# Substitutions in a minibinder against an Rrf2 family transcriptional regulator

The target was an Rrf2 family transcriptional regulator from Bacilli.

Target sequence: MKFSNAFIQSIAIVVMLAELPKDIQLKSYEISSKMGVSHSYLQKIAKKLKDANIIDSEASKNGGYSLSKAPNEISFLDLFVAIETNDSFVKKGNYEIIHNMFDSKELILEYGELSRSILQKAEINFKNTLSHHLISEVIPKDKNGNYLKINWKDH

Starting binder sequence: SIFDTLSDEALDDLFEEFADHLQELRRLAKKASKAEVRAAFAEVRKIMIARARQTFEDNGLELTDDILNEFKNILDEDLGRILDAMN

This is the structural model for those sequences.
Amino acid sequence: MKFSNAFIQSIAIVVMLAELPKDIQLKSYEISSKMGVSHSYLQKIAKKLKDANIIDSEASKNGGYSLSKAPNEISFLDLFVAIETNDSFVKKGNYEIIHNMFDSKELILEYGELSRSILQKAEINFKNTLSHHLISEVIPKDKNGNYLKINWKDH
Amino acid sequence: SIFDTLSDEALDDLFEEFADHLQELRRLAKKASKAEVRAAFAEVRKIMIARARQTFEDNGLELTDDILNEFKNILDEDLGRILDAMN
Repeated sequence: MKFSNAFIQSIAIVVMLAELPKDIQLKSYEISSKMGVSHSYLQKIAKKLKDANIIDSEASKNGGYSLSKAPNEISFLDLFVAIETNDSFVKKGNYEIIHNMFDSKELILEYGELSRSILQKAEINFKNTLSHHLISEVIPKDKNGNYLKINWKDH
Repeated sequence: SIFDTLSDEALDDLFEEFADHLQELRRLAKKASKAEVRAAFAEVRKIMIARARQTFEDNGLELTDDILNEFKNILDEDLGRILDAMN
């Protein structure tokens, strides 16, 4: 299992927006150019972040992006859910094939679903870890605890 | 739309490869003419169209003319932004 490129890019987008000085917005092509990715692909990711109320955008052709929440209100799980489907990645696959490894109804009832249950516990722990970590943790801060600002339009 | 037709996993793979090519073109753009960048992009364009066809085939999906034209426009837009930045 690996984190998708889209999820990693969503972190990059939110970090970049968190580093903007007050009242500065970035256009989608400014973000995509700095990240080195396709503009249209970045807009797909940005749409997911907007639909999840993590970023705001102007409706115009030259729309700019900004955070809709403070970095301390955005968890890594919020980004994960926004980018990945909310579906369990412990999918309802063919766990019935494991049931075929037991030769009685009693053994199937007792042991047949234990593997799926263990995998579900692993998934719950994975998501719990992401929910306990905020984007604010990965933004540089000054002595006073304010986020360090980078005017990305000048870079 | 290609974004509505392909799975997120297939889109991620396709556009990650395109992003690698875009980074190479941006490096070239720092030292080359617009004509040279256009020539390099023409090769990337062929590669990416072939990748899109393979991706649709691998997923049992039809690559319609509308979706193919959309993808070509996406490729050409990203070239245009590289060329504009060279001025």

All structures and binding effects described here were predicted by computation, and none was measured.

## The binder's first helix and the Ser38–Lys44 stretch of the target

In round 1, L11W gave a predicted gain and became the template, the best design so far on which further substitutions were made. Leu11, in the binder's first helix, had rested against target Lys44, whereas Trp11 only grazed target Tyr41. These contacts did not explain the advantage of the larger ring.

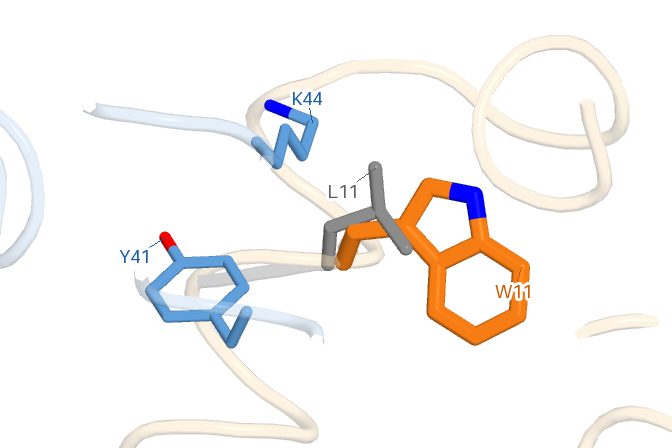
L11W beside target Tyr41 and Lys44, with the old side chain in gray, the new one in orange and target residues in blue. Each close-up shows one of several predicted models, with close polar atoms joined by dashes; the description keeps to bonds found in a majority of the models.

Round 2 combined D12H and D78Y, and the modelled interface deteriorated sharply. In the template, binder Asp12 hydrogen-bonded to target Tyr41 and to the backbone of Asn5 and Ala6. Binder Asp78, in the third helix, bonded to target Ser38 and the backbone of His39. The variant could not be placed reliably on the target. Bulky rings probably could not reproduce the bonds of these compact carboxylates, although the effects of the two substitutions were not separated.

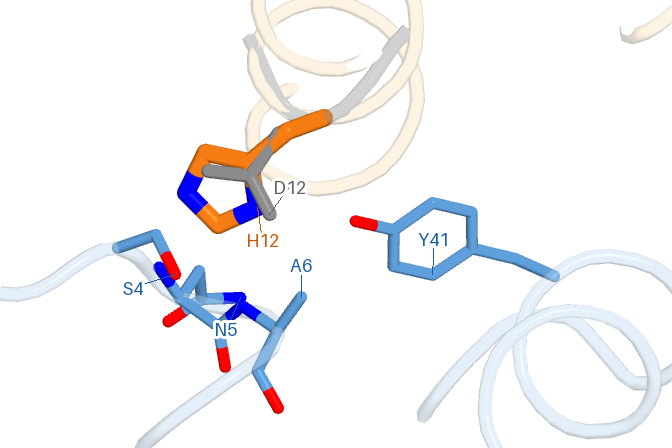
D12H, laid onto the template's pose, near target Ser4, Asn5, Ala6 and Tyr41.

## The third helix near target Tyr29

R51E and R81L, paired in round 3, were predicted to be neutral and were not kept. Binder position 51, in the second helix, made no lasting target contact with either charge. Binder Arg81 had lain against target Tyr29, and Leu81 touched both Tyr29 and His39, which suggested that a positive charge was dispensable there.

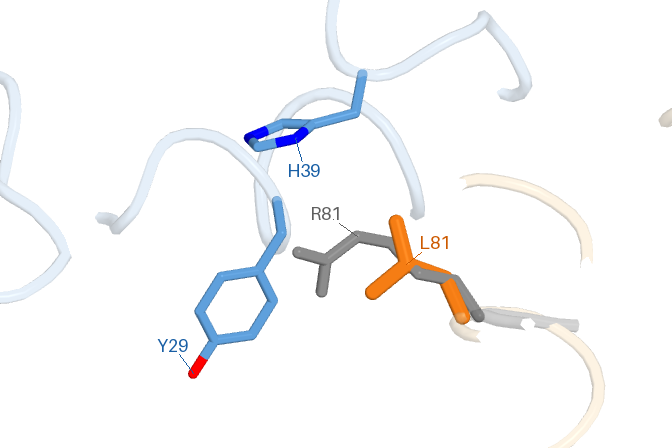
R81L with target Tyr29 and His39.

With R81K in round 4, the design came out behind in the prediction. Binder Lys81 retained both the charge of arginine and its contact with target Tyr29, so the contacts offered no clear reason for the loss.

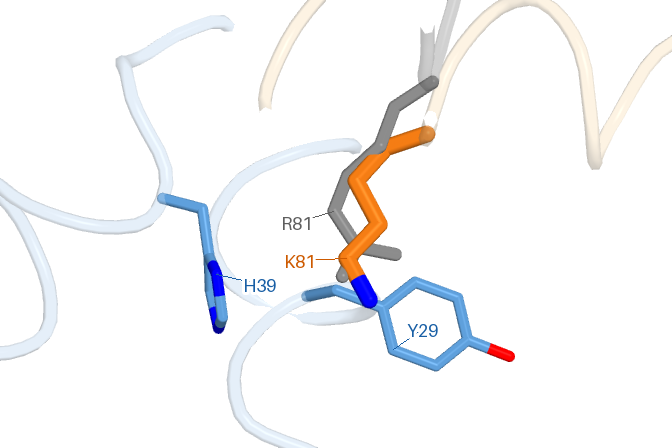
R81K with target Tyr29 and His39.

## Around target Tyr41 and Asn5

Round 5 introduced F3G and produced a large predicted loss. Phe3, in the binder's N-terminal loop, had nestled against target Ser40, Tyr41 and Lys44, and no dependable binding mode emerged with glycine. Removing the ring presumably sacrificed buried surface while making the loop more flexible.

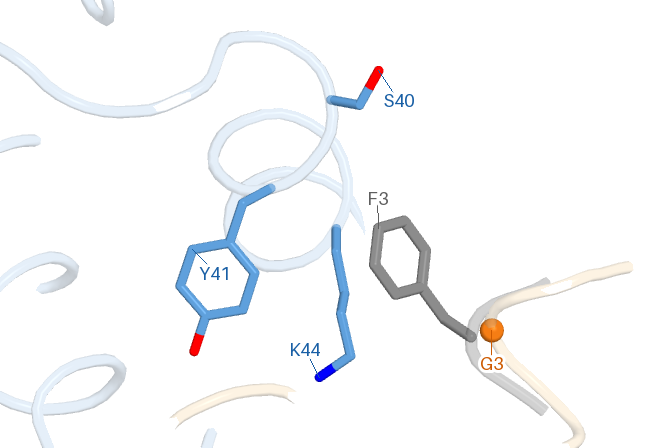
F3G, superimposed on the template's pose, with target Ser40, Tyr41 and Lys44.

In round 6, F15Y was predicted to be strongly deleterious. Phe15, in the binder's first helix, had contacted target Ser38 and Tyr41, and adding a single hydroxyl left the binder's placement uncertain. The site may have lacked either room or a hydrogen-bonding partner for that group.

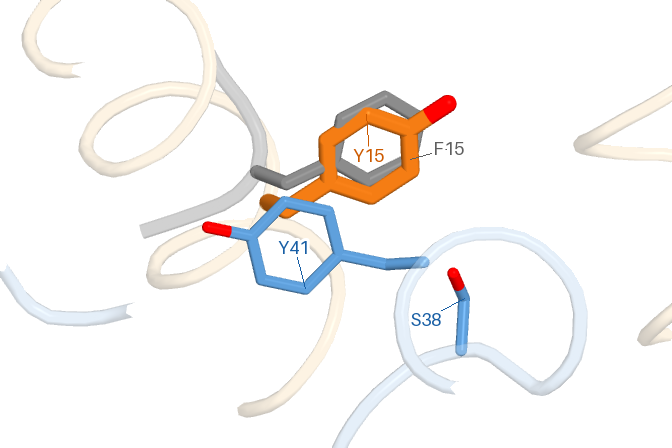
F15Y with target Ser38 and Tyr41.

The modelled interface improved with E16H in round 7, and the substitution was carried forward. Binder Glu16 had formed a salt bridge with target Lys2 and leaned on Asn5. His16 gave up the salt bridge but stayed against Asn5 and hydrogen-bonded to it, a pairing plausible for an imidazole, which can donate or accept. Elsewhere, binder Gln23 and Arg26 came into contact with target Gly36, and binder Arg81 with target His39, so a small shift in seating may have contributed.

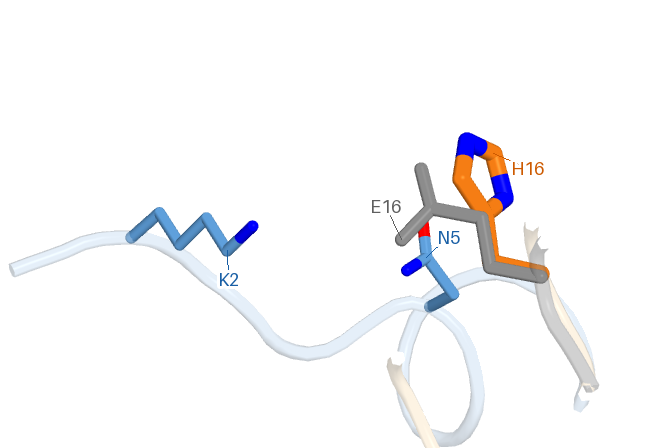
E16H with target Lys2 and Asn5.

Round 8 joined F3W with R81I, and the pair came out ahead in the prediction and entered the template. Binder Trp3 met the same target residues as phenylalanine had, Ser40, Tyr41 and Lys44, possibly covering them more fully. Binder Ile81 kept target His39 but lost Tyr29, while binder Glu77 also settled against His39. Neither substitution was tested alone, so the gain could be assigned only to the pair.

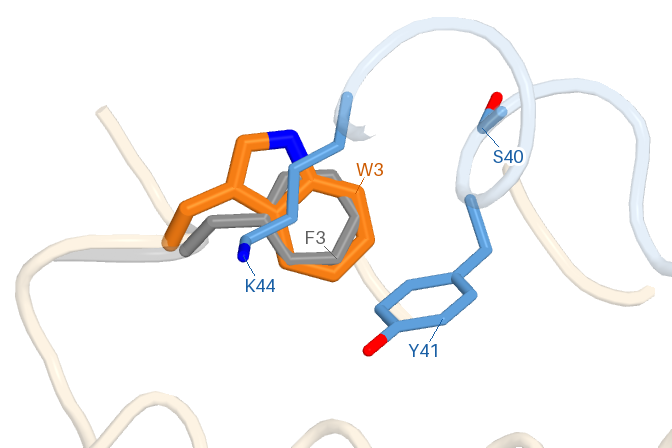
F3W with target Ser40, Tyr41 and Lys44.

F15R, in round 9, fell far behind in the prediction. Without the phenyl ring against target Ser38 and Tyr41, the binder adopted no well-defined position. Together with F15Y, this suggested that binder position 15 suited a nonpolar ring and tolerated polar or charged groups poorly.

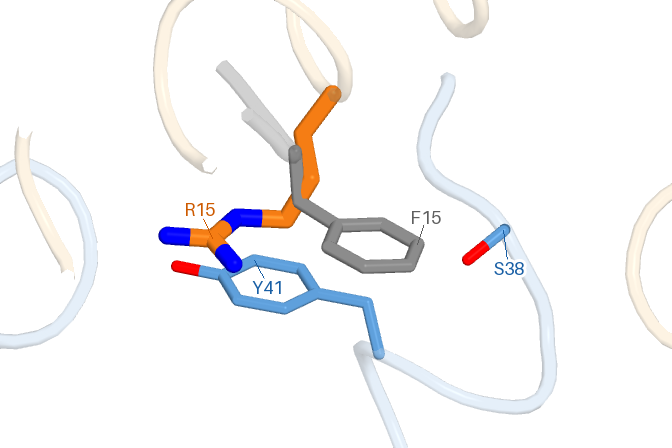
F15R with target Ser38 and Tyr41.

## Polar and aromatic positions across the binding face

Round 10 tested E24A, which left predicted binding essentially unchanged and was not adopted. Neither Glu24 nor Ala24, in the binder's first helix, engaged the target consistently. A hydrogen bond appeared between binder Arg26 and target Ser33, without evident benefit.

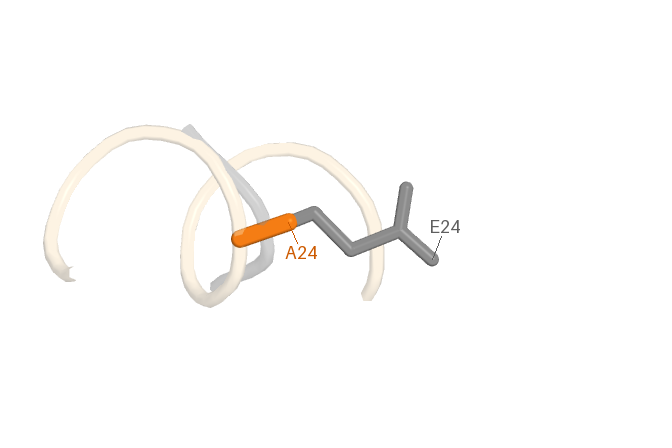
E24A, with no target residue near enough to be drawn.

D78G in round 11 caused a large predicted loss. Glycine removed the binder carboxylate that had bonded to target Ser38 and the His39 backbone, and no reliable complex was obtained. This single substitution showed that Asp78 mattered in its own right, probably through those bonds, although glycine could also have weakened the third helix.

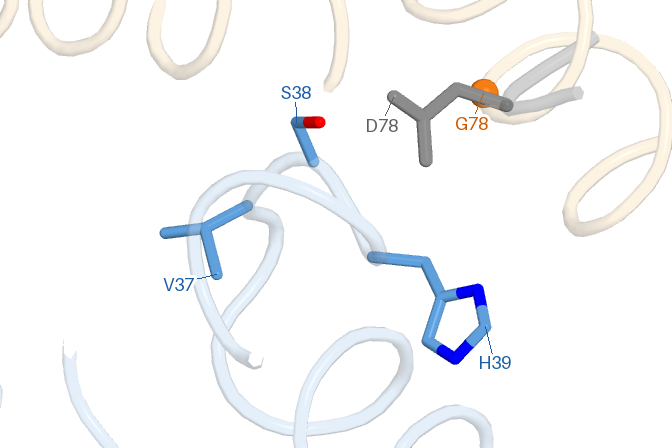
D78G with target Val37, Ser38 and His39.

In round 12, W3E was predicted to be severely deleterious. Binder Trp3 had covered target Ser40, Tyr41 and Lys44, whereas the glutamate variant could not be positioned with confidence. An acid might in principle have paired with Lys44, but, as with glycine, the loss of aromatic surface appeared to dominate.

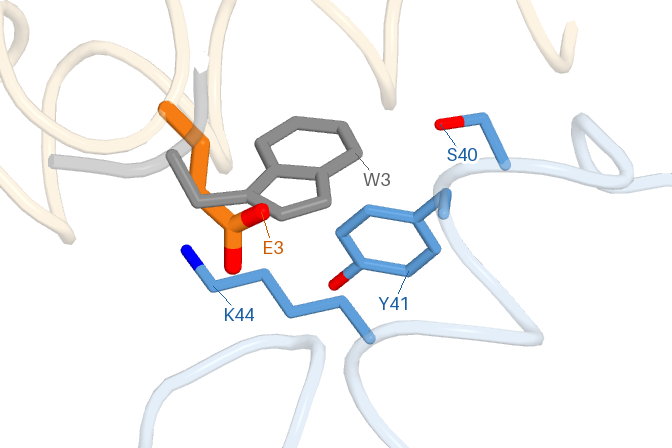
W3E with target Ser40, Tyr41 and Lys44.

D8T followed in round 13, and the modelled interface deteriorated markedly. Asp8, in the binder's first helix, had formed salt bridges with target Lys44 and Lys48, and Thr8 merely brushed them. The two lysines, one helical turn apart, probably needed a negative partner that neutral threonine could not supply.

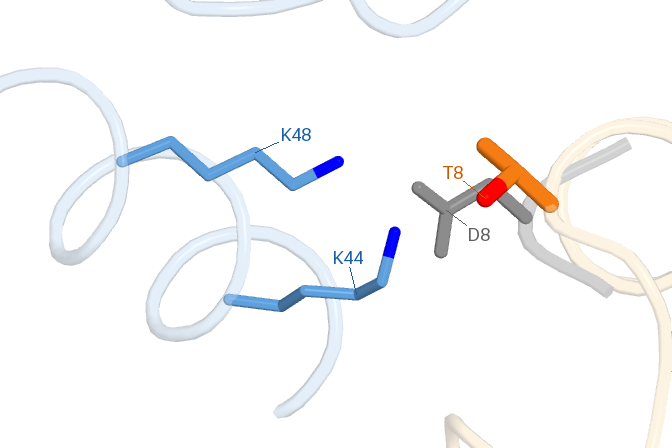
D8T with target Lys44 and Lys48.

Round 14 paired D12L with R26V and gave a large predicted loss, with no trustworthy bound arrangement. Binder Asp12 had sat against target Ser4 and Asn5, hydrogen-bonding to Asn5, Tyr41 and the backbone of Asn5 and Ala6. Binder Arg26 had only skimmed target Ser32, Ser33, Gly36 and Val37. Because a leucine side chain cannot hydrogen-bond, D12L was the likelier cause, but it was not isolated.

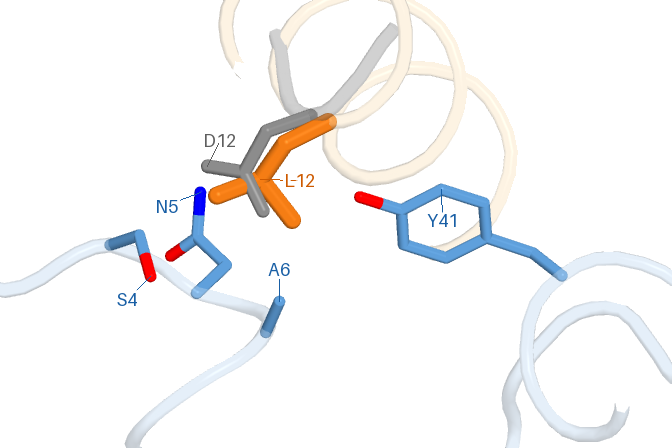
D12L, laid onto the template's pose, with target Ser4, Asn5, Ala6 and Tyr41.

## The third helix near target Ser40 and Ser33

W3Y and I74L together came out behind in the prediction in round 15. Binder Tyr3 kept target Tyr41 and Lys44 but no longer reached Ser40. Binder Leu74 stayed against Ser40, as isoleucine had, and added a backbone hydrogen bond to it. Binder Arg26 and Asp78 gained bonds to the target backbone at Val37 and Ser40, respectively, and Asp78 also pressed against His39.

In exchange, binder Phe15 lost its contact with target Ser38, and the hydrogen bonds from binder His16 to target Asn5 and from binder Glu77 to target His39 disappeared. These losses apparently outweighed the additions, though the share of each substitution remained unknown.

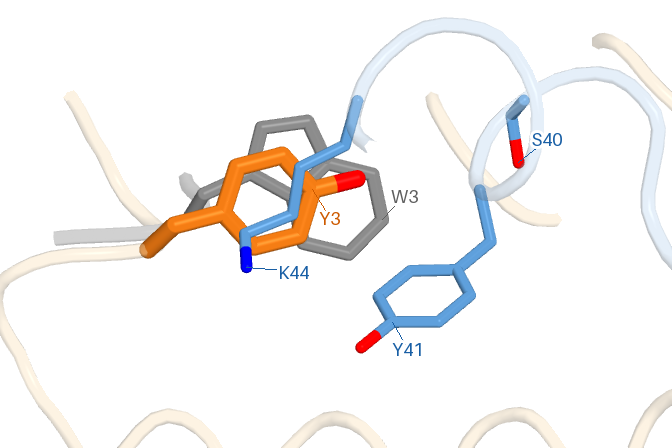
W3Y with target Ser40, Tyr41 and Lys44.

In round 16, E24A with A85E was predicted to be beneficial, and both were retained. Ala85, in the binder's third helix, had made no persistent target contact, whereas the longer Glu85 hydrogen-bonded to target Ser33. Binder Ala24 stayed out of the interface, and binder Arg26 again bonded to Ser33. Since E24A alone had produced that Arg26 bond on the same template with a neutral result, the gain most likely came from A85E.

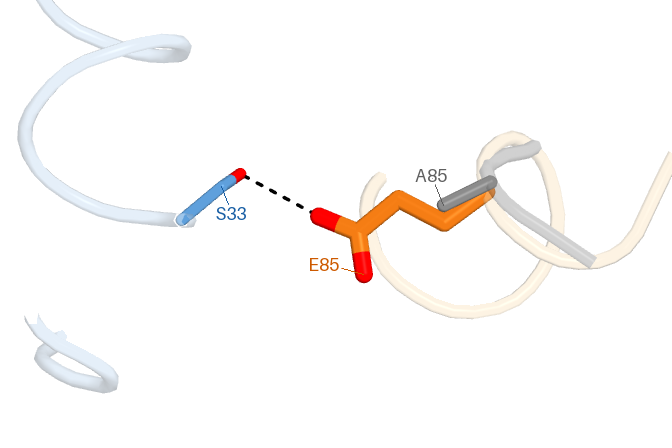
A85E with target Ser33.

## The interface as a whole

The round 16 design was the best overall. It carried F3W, L11W, E16H, E24A, R81I and A85E, came out far ahead of the start in the prediction, and had a confidently modelled interface.

Final binder sequence: SIWDTLSDEAWDDLFHEFADHLQALRRLAKKASKAEVRAAFAEVRKIMIARARQTFEDNGLELTDDILNEFKNILDEDLGIILDEMN

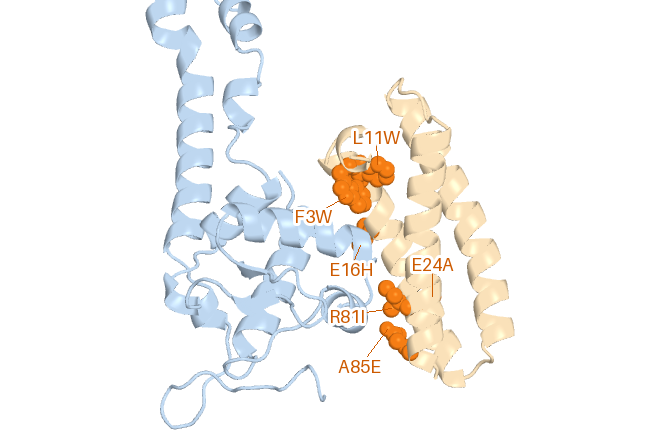
The final complex, with the target in pale blue, the binder in pale orange and side chains that differ from the start as orange spheres.

The predictions favored a binder with two aromatic residues around target Tyr41: a large ring at position 3, tryptophan in the best design, and phenylalanine at position 15. They also favored three binder aspartates, with Asp8 facing target Lys44 and Lys48, Asp78 bonding to target Ser38 and His39, and Asp12 bonding to target Asn5, Ala6 and Tyr41. The evidence for Asp12 came only from paired substitutions. Around this core, they preferred binder His16 against target Asn5, binder Glu85 against target Ser33 and, for no reason evident from its contacts, binder Trp11.

Binder position 81 accepted leucine or isoleucine in paired substitutions but fared worse with lysine, and positions 24 and 51 appeared permissive. The changes to avoid, according to the predictions, were removing the ring at position 3, adding a hydroxyl or a charge at position 15, replacing any of the three aspartates, and combining Tyr3 with Leu74.